A tyrosine on a surface loop is the landmark of this site on beta-L-arabinobiosidase (hypBA2) from Bifidobacterium longum subsp. longum. The starting antibody Fv meets it and the neighbouring asparagine with its heavy chain, while the light chain lies across a strand bearing a lysine and a glutamate.

Target sequence: TNVDSASKSTTNVAKDADVTGTTYAEKDTNYPAKNAVDGKTVMESFWGTKGSENKTDTLNIKFKDGKQKIDDIRLYFYQSSSSQTISGYAEPANYKLEYQKDDGTWAPIADQVRTPNYAGANYNRIQFTPVETTTIRVTFTPQAGMAVGVKEIEAYNT

Starting Fv: VH: QVQLVQSGAEVKKPGASVKVSCKAFGYTFTGHALHWVRQAPGQGLEWVGWINPNSGDTNYAQKFQGRVTMTRDTSISTAYMELSRLRSDDTAVYYCARVRWGYEAFDIWGQGTMVTVSS VL: DIQMTQSPSSVSASVGDRVTIACRASESISSYLNWYQQRPGKAPQLLIYAASRLQSGVPSRFSGSGSGTDFTLTINSLQPEDFATYYCQQSWYYPWTFGGGTKLEIK

Computed backbone of the complex, before any changes:
């Protein structure tokens, strides 16, 4: 039997990942990048870009256990509502998924099947032809006048 | 076979509007973004904008903001682009094109619709 | 907006030749660079996506390379059906923008 294959298909390899290299300076937010990989999808545990002057911001995810084979990414966005004290957040207008190749350069994750097809309000599942990598990054284009909040990013080998 | 089929050529006067249709065949219409790209005679390609056929959400190039409207009818797998207050420099072939997620590329193009704006 | 500069604007070559077309982005677009072929009177067709990946059904004599700002389309062993105009296009940031095109004429 292939115990390793079954075991990896249930493990979120992005949990507790190194988020160094994420573009938004944490000094200006109460919502640091580590919140996107802490295993929590609750409303107030998210990486937030409010106050960022960047056109886009990139969440950088280096897997703590080194090189992993992945084919399934799950993204959970935070969005503000009129009943919440945290304002100015909506799902991004677009997000781009990339993996780091062995030579250190970045490539788009190709052949993606997204559910839903553009950024959904909360849960997004992205399935793709497997890649082997130590690091993924996601670059977000915000909606006009809004910031992006990422409650969690997960990565699996399914 | 996967294809996009567009409505026929149009001749319009300055100040009029035109509505071009794009019917999808052979794939799930709501599963891919649909973009519009135009090409003036003898010129290169210019991006107009896109529609998410599932939600109806749109994004337009700033140049066309306020003059272009993109819509769709999911029951007949058809997208539409309407351009108003036409000028002679809107004369172009208008293409619809499907985007595949991940590499953000136009993998299927309609045959194009010539729109001629002349006095 | 990201400006895409394509060179040369035209090239004449013989069947069997190797042709290289360059495309430069005004800022980094990672590998979000696509190449299209447009034959006279026809819609564009996708050749290369993600800088270097060959679209299904495209002959292997076409290849793409580059990342960041500098990209190249190469056609090896040019064939008569390769007479067309070639466009690069970035899909990194809206508005999506195209290069000015390279017209390839077969001698």
């Amino acid at each position: 039997t292939n115990v390793d294959s079954a075991s990896k298909s249930t493990t979120n390899v992005a949990k507790d990942a190194d988020v160094t290299g994420t573009t938004y300076a944490e000094k200006d937010t109460n919502y640091p990048a580590k919140n996107a990989v802490d295993g929590k999808t609750v409303m107030e545990s998210f990486w937030g870009t409010k106050g960022s002057e960047n056109k886009t911001d990139t969440l950088n995810i280096k897997f703590k256990d080194g090189k992993q084979k992945i084919d399934d990414i799950r993204l959970y966005f935070y969005q503000s509502s009129s009943s919440q004290t945290i304002s100015g957040y909506a799902e991004p207008a677009n997000y781009k998924l990339e993996y780091q190749k062995d030579d250190g350069t970045w490539a788009p994750i190709a052949d993606q099947v997204r559910t839903p097809n553009y950024a959904g309000a909360n849960y997004n599942r992205i399935q793709f032809t497997p890649v082997e990598t130590t690091t993924i990054r996601v670059t977000f284009t915000p909606q006009a006048g809004m910031a992006v909040g990422v409650k969690e990013i997960e990565a699996y080998n399914t | 076979q996967v294809q996009l089929v567009q409505s026929g050529a149009e001749v319009k006067k300055p100040g009029a509007s035109v509505k071009v249709s794009c019917k999808a065949f052979g794939y799930t219409f709501t599963g891919h973004a649909l973009h519009w790209v135009r090409q003036a005679p003898g010129q290169g390609l210019e991006w107009v904008g896109w529609i998410n056929p599932n939600s109806g959400d749109t994004n337009y190039a700033q140049k066309f903001q306020g003059r272009v409207t993109m819509t769709r009818d999911t029951s007949i797998s058809t997208a539409y682009m309407e351009l108003s207050r036409l000028r002679s420099d809107d004369t172009a072939v208008y293409y619809c094109a499907r985007v595949r997620w991940g590499y953000e590329a136009f993998d299927i193009w309609g045959q194009g619709t010539m729109v001629t704006v002349s006095s | 907006d990201i400006q895409m500069t394509q060179s040369p604007s035209s090239v004449s070559a013989s069947v069997g030749d190797r042709v290289t077309i360059a495309c430069r982005a005004s800022e980094s677009i990672s590998s979000y660079l696509n190449w299209y072929q447009q034959r006279p009177g026809k819609a564009p067709q996708l050749l290369i996506y993600a800088a270097s990946r060959l679209q299904s059904g495209v002959p292997s004599r076409f290849s793409g390379s580059g990342s960041g700002t500098d990209f190249t389309l190469t056609i090896n062993s040019l064939q008569p059906e390769d007479f067309a105009t070639y466009y690069c296009q970035q899909s990194w940031y809206y508005p999506w923008t195209f290069g000015g095109g390279t017209k390839l004429e077969i001698k």

Every structure and binding effect described here is predicted by computation, not measured. Numbering runs sequentially along each chain, and the landmark tyrosine is target Y118. Each variant is compared with the baseline, the best design up to that point.

## Variant 1: heavy 32

Heavy H32→Y is predicted to be harmless. The CDR-H1 histidine only grazes target N117, whereas the tyrosine hydrogen-bonds through its backbone to target Y118, as heavy T30 now does too. These bonds bring no evident advantage, and the baseline stands.

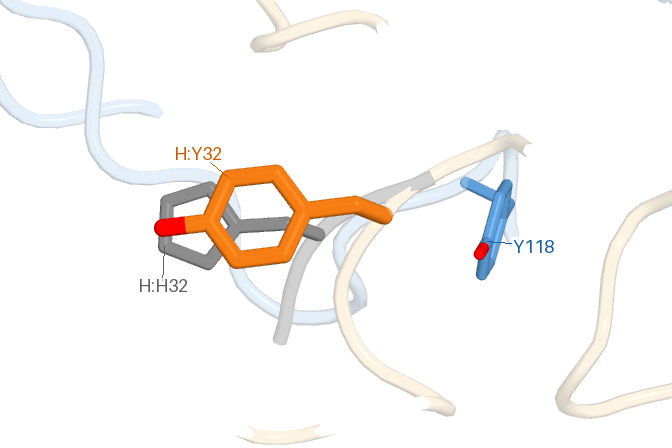
Heavy H32→Y beside target Y118, with the old side chain gray, the new one orange and target residues blue. Throughout, dashed lines are the polar contacts of just the one model drawn; the text goes by what most predictions agree on, which may be fewer bonds.

## Variant 2: heavy 57 and 101

Heavy D57→N/W101→H gives a large predicted loss and is dropped. The CDR-H3 tryptophan rests against target R114, N117 and Y118, while heavy D57 has no lasting contact. The variant cannot be placed reliably on the target, so its contacts offer no explanation, and neither mutation can be blamed alone.

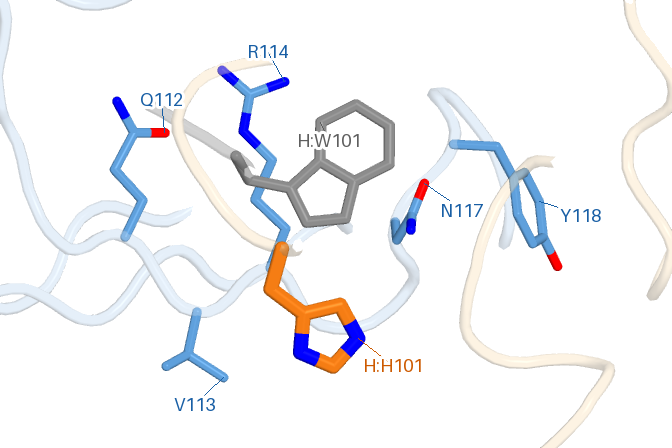
Heavy W101→H with target Q112, V113, R114, N117 and Y118.

## Variant 3: heavy 101 and 104, light 93

With heavy W101→Y/E104→D and light Y93→T, the modelled interface improves, making this the baseline. Heavy Y101 keeps target N117 and Y118 but lets go of R114. Where heavy E104 merely brushes target N94, the shorter aspartate forms a salt bridge with target K96. Light T93 gives up most of the tyrosine's contact with target K55 and T56.

Elsewhere, heavy W50 meets target A93, heavy Y103 bonds to the target D111 backbone, and light Y94 meets target T141. Smaller side chains may let the loops settle better, though their separate contributions are unknown.

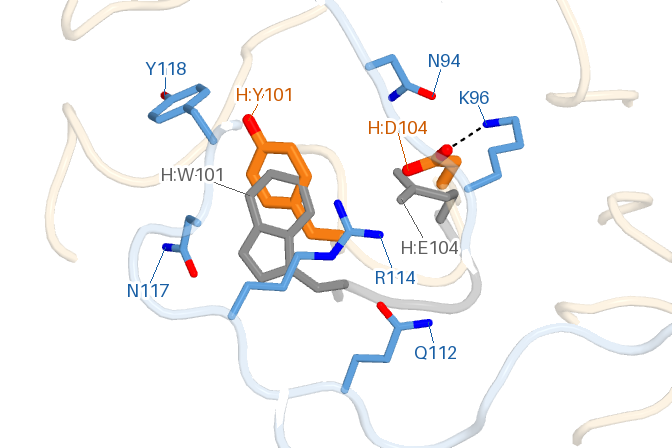
Heavy W101→Y/E104→D with target N94, K96, Q112, R114, N117 and Y118.

## Variant 4: light 30

Light S30→H is expected to hurt badly and is not kept. Like the serine, the histidine hydrogen-bonds to target E98, and it adds a bond to target R137. Heavy-chain contacts also rearrange: heavy R100 gains a salt bridge to target D111, while heavy Y103 loses its bond there and heavy W50 moves from target A93 to Y118. Perhaps the bulkier ring shifts the whole Fv, since the local contacts do not explain the loss.

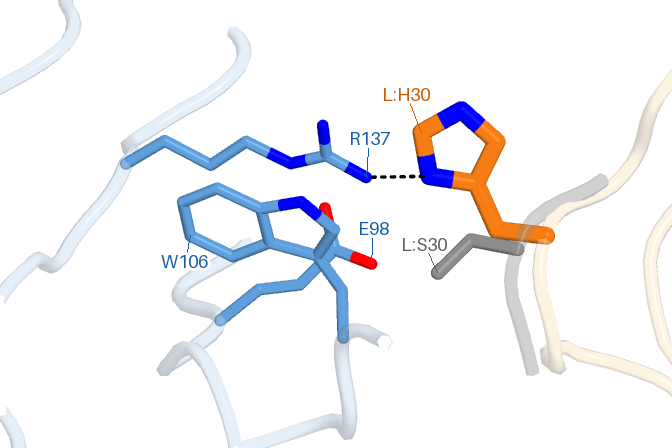
Light S30→H with target E98, W106 and R137.

## Variant 5: heavy 59 and 101, light 93

Heavy N59→Y/Y101→W with light T93→Y brings a slight predicted loss, so the baseline stays. Heavy Y59 reaches target A93, which the asparagine does not, but heavy W50 loses that same contact. Heavy W101 keeps target N117 without the packing on Y118, and light Y93 covers target K55, T56 and T141. The larger aromatics appear to trade one contact for another.

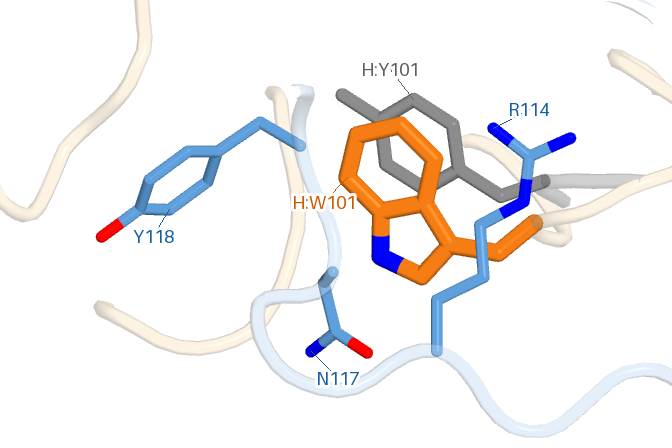
Heavy Y101→W with target R114, N117 and Y118.

## Variant 6: heavy 54 and 101, light 93

Heavy N54→Y/Y101→W with light T93→Y is predicted to be harmful and is set aside. Glancing contacts become real packing, for heavy Y54 on target Y118 and for light Y93 on target K55 and T56. Heavy W101 retains target N117 and Y118. However, heavy W50 leaves target A93 and light Y94 leaves target T141. This variant and the previous one both restore heavy W101 and light Y93, which casts suspicion on that pair without isolating either.

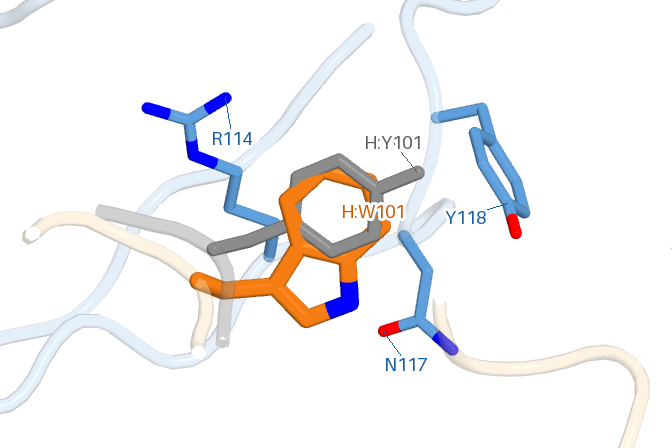
Heavy Y101→W alongside target R114, N117 and Y118.

## Variant 7: light 32 and 53

Light Y32→E/R53→W is predicted to destabilize the complex severely and is discarded. Light Y32 lies over target K96, E98 and P108, while light R53 only skims target A110 and D111. No dependable binding arrangement emerges for the variant. Removing the ring and putting a negative charge near target E98 is a plausible cause, but the tryptophan may contribute.

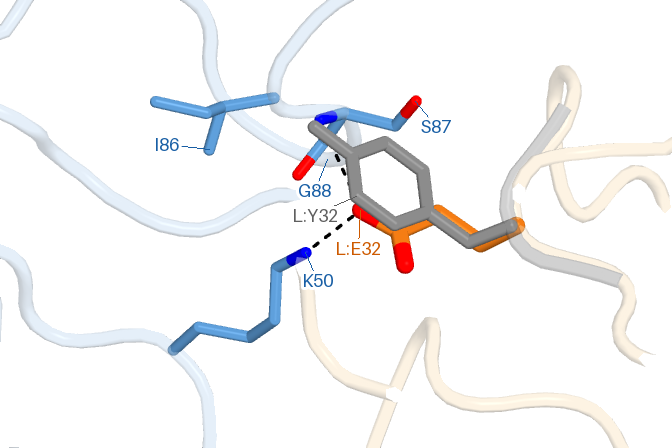
Light Y32→E, with the old binder laid onto the new pose, beside target K50, I86, S87 and G88.

## Variant 8: heavy 54, 57 and 100, light 96

Heavy N54→R/D57→N/R100→W with light W96→Y yields a slight predicted gain and becomes the baseline. Two marginal CDR-H2 positions engage: heavy R54 lies against target Y118 and hydrogen-bonds to it, and heavy N57 bonds to target Q143. Heavy 100 has no persistent contact before or after, and light Y96 just reaches target N94 and K96.

New hydrogen bonds also link light Y94 to target N94, the light W92 backbone to target K96, and heavy Y103 to the target I109 backbone. Losing the heavy D104 salt bridge may offset some of this.

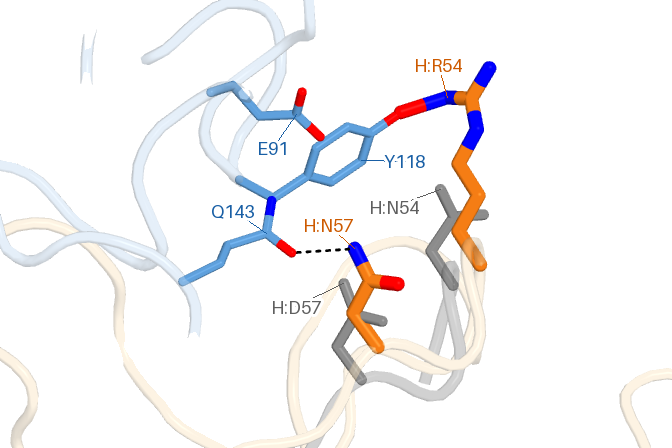
Heavy N54→R/D57→N with target E91, Y118 and Q143.

## Variant 9: light 96

After light Y96→L, the modelled interface deteriorates sharply, so the tyrosine stays. Leucine loses the faint contact with target N94 and K96, and light Y94 loses its bond to target N94, although the heavy chain gains contacts around target N117 and Y118. The ring may matter mainly as a support for CDR-L3, which would explain so large an effect from so little direct contact.

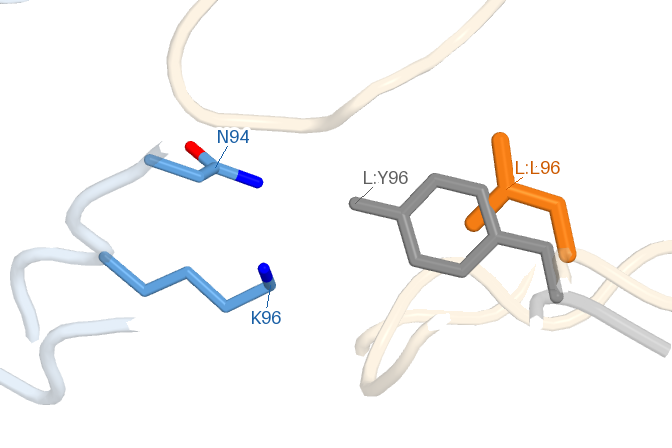
Light Y96→L with target N94 and K96.

## Variant 10: heavy 54 and 102

Heavy R54→N/G102→A is predicted to be neutral and is not carried forward. Asparagine preserves both the hydrogen bond and the packing with target Y118, suggesting that arginine is not essential. The alanine methyl firms up contact with target Q112. Target K96 regains its salt bridge to heavy D104 but loses its bond to the light W92 backbone.

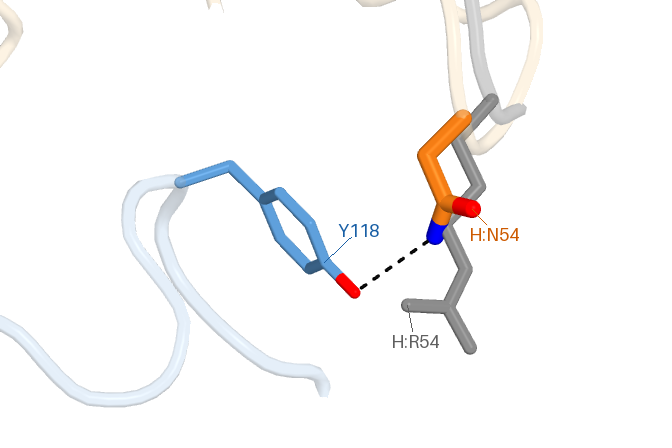
Heavy R54→N beside target Y118.

## Variant 11: heavy 101, light 93

Heavy Y101→H with light T93→I is expected to make little difference, leaving the baseline unchanged. Histidine still sits against target N117 and Y118 and adds a bond to the N117 backbone. Isoleucine, like threonine, hardly reaches the target. Losses elsewhere, including the bond from heavy N57 to target Q143, may cancel the gains.

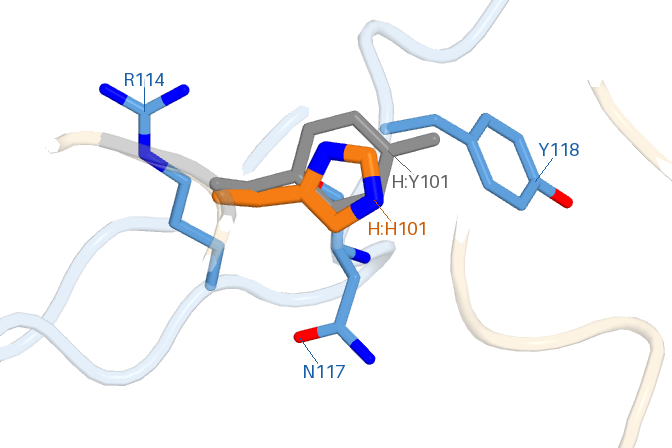
Heavy Y101→H with target R114, N117 and Y118.

## Variant 12: heavy 33, 55 and 101

Heavy A33→F/S55→R/Y101→H is predicted to stabilize the complex and takes over as the baseline. Two previously idle positions join in: heavy F33 presses against target Y118, and heavy R55 forms a salt bridge with target E91. Heavy H101 maintains the packing on target N117 and Y118, while heavy N52 and the heavy T30 backbone gain hydrogen bonds to target Y118. Enclosing that ring and pairing a charge probably help, though no mutation is tested alone.

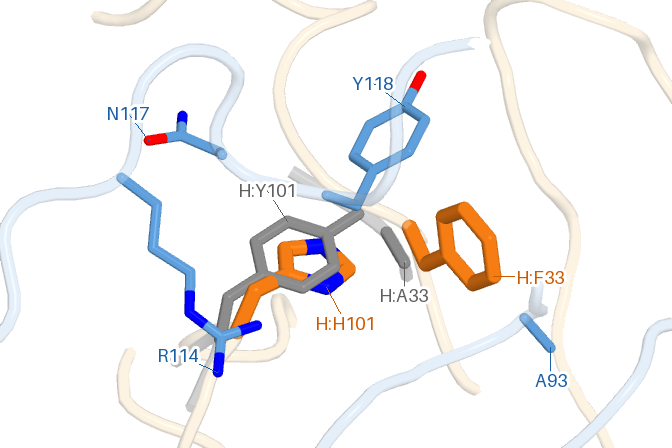
Heavy A33→F/Y101→H with target A93, R114, N117 and Y118.

## Variant 13: heavy 57

Heavy N57→S is predicted to be harmless but no improvement, so asparagine remains. Serine also hydrogen-bonds to target Q143, suggesting that either small polar side chain can do this job.

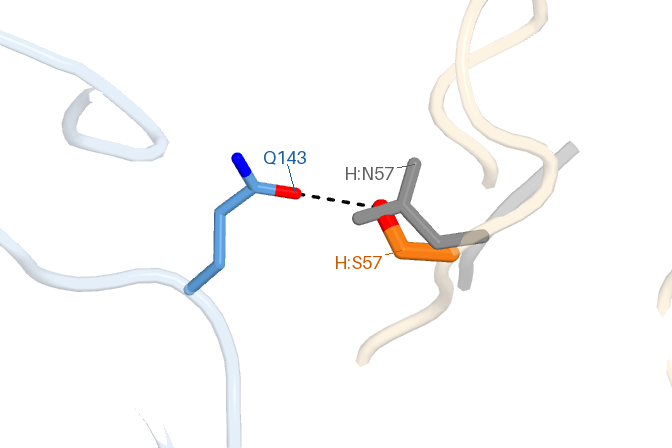
Heavy N57→S beside target Q143.

## Variant 14: heavy 31 and 103

Heavy G31→L/Y103→L is expected to hurt and is not adopted. Heavy Y103 hydrogen-bonds to the backbone of target I109, D111 and Q112. Leucine has no hydroxyl to offer and leans on target P108 instead. Heavy L31 loses the glycine's backbone bond to target N117, and heavy T30, F33 and N52 each lose an interaction with target Y118. Either disruption could account for the result.

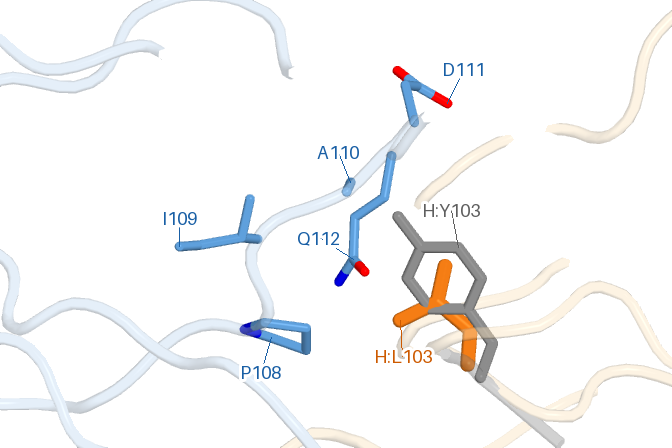
Heavy Y103→L with target P108, I109, A110, D111 and Q112.

## What the predictions favor

The best design is variant 12, predicted to bind far better than the start, with a confidently modelled interface. It carries heavy A33→F/N54→R/S55→R/D57→N/R100→W/W101→H/E104→D and light Y93→T/W96→Y.

Final Fv: VH: QVQLVQSGAEVKKPGASVKVSCKAFGYTFTGHFLHWVRQAPGQGLEWVGWINPRRGNTNYAQKFQGRVTMTRDTSISTAYMELSRLRSDDTAVYYCARVWHGYDAFDIWGQGTMVTVSS VL: DIQMTQSPSSVSASVGDRVTIACRASESISSYLNWYQQRPGKAPQLLIYAASRLQSGVPSRFSGSGSGTDFTLTINSLQPEDFATYYCQQSWTYPYTFGGGTKLEIK

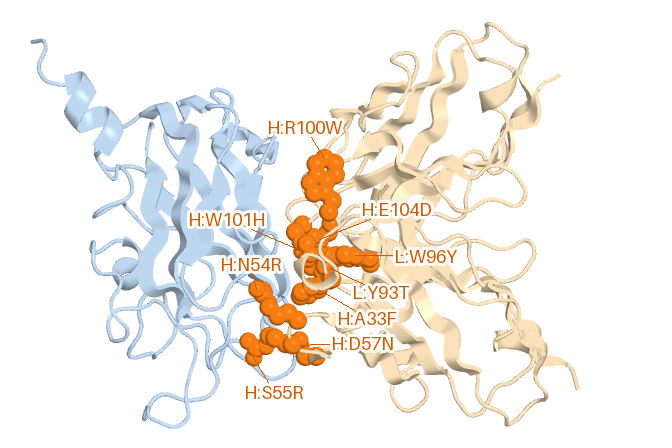
The whole final complex, with the target pale blue, the binder pale orange and side chains that differ from the start as orange spheres.

The predictions favor surrounding target N117 and Y118 with rings and hydrogen-bonding groups: phenylalanine at heavy 33, histidine or tyrosine at heavy 101, polar side chains at heavy 52 and 54, and the backbone of heavy T30 and G31. Nearby, they favor a positive charge at heavy 55 for target E91, a small polar residue at heavy 57 for target Q143, and tyrosine at heavy 103 for the target backbone from I109 to Q112.

On the light chain, they favor keeping aromatic Y32 and W92 against target K96, a small hydrogen-bonding residue at light 30 for target E98, and aromatics at light 94 and 96. They argue against histidine at light 30, leucine at light 96, the light Y32→E/R53→W pair, and leucines together at heavy 31 and 103. Added bulk looks most promising where it reaches the target without dislodging existing contacts.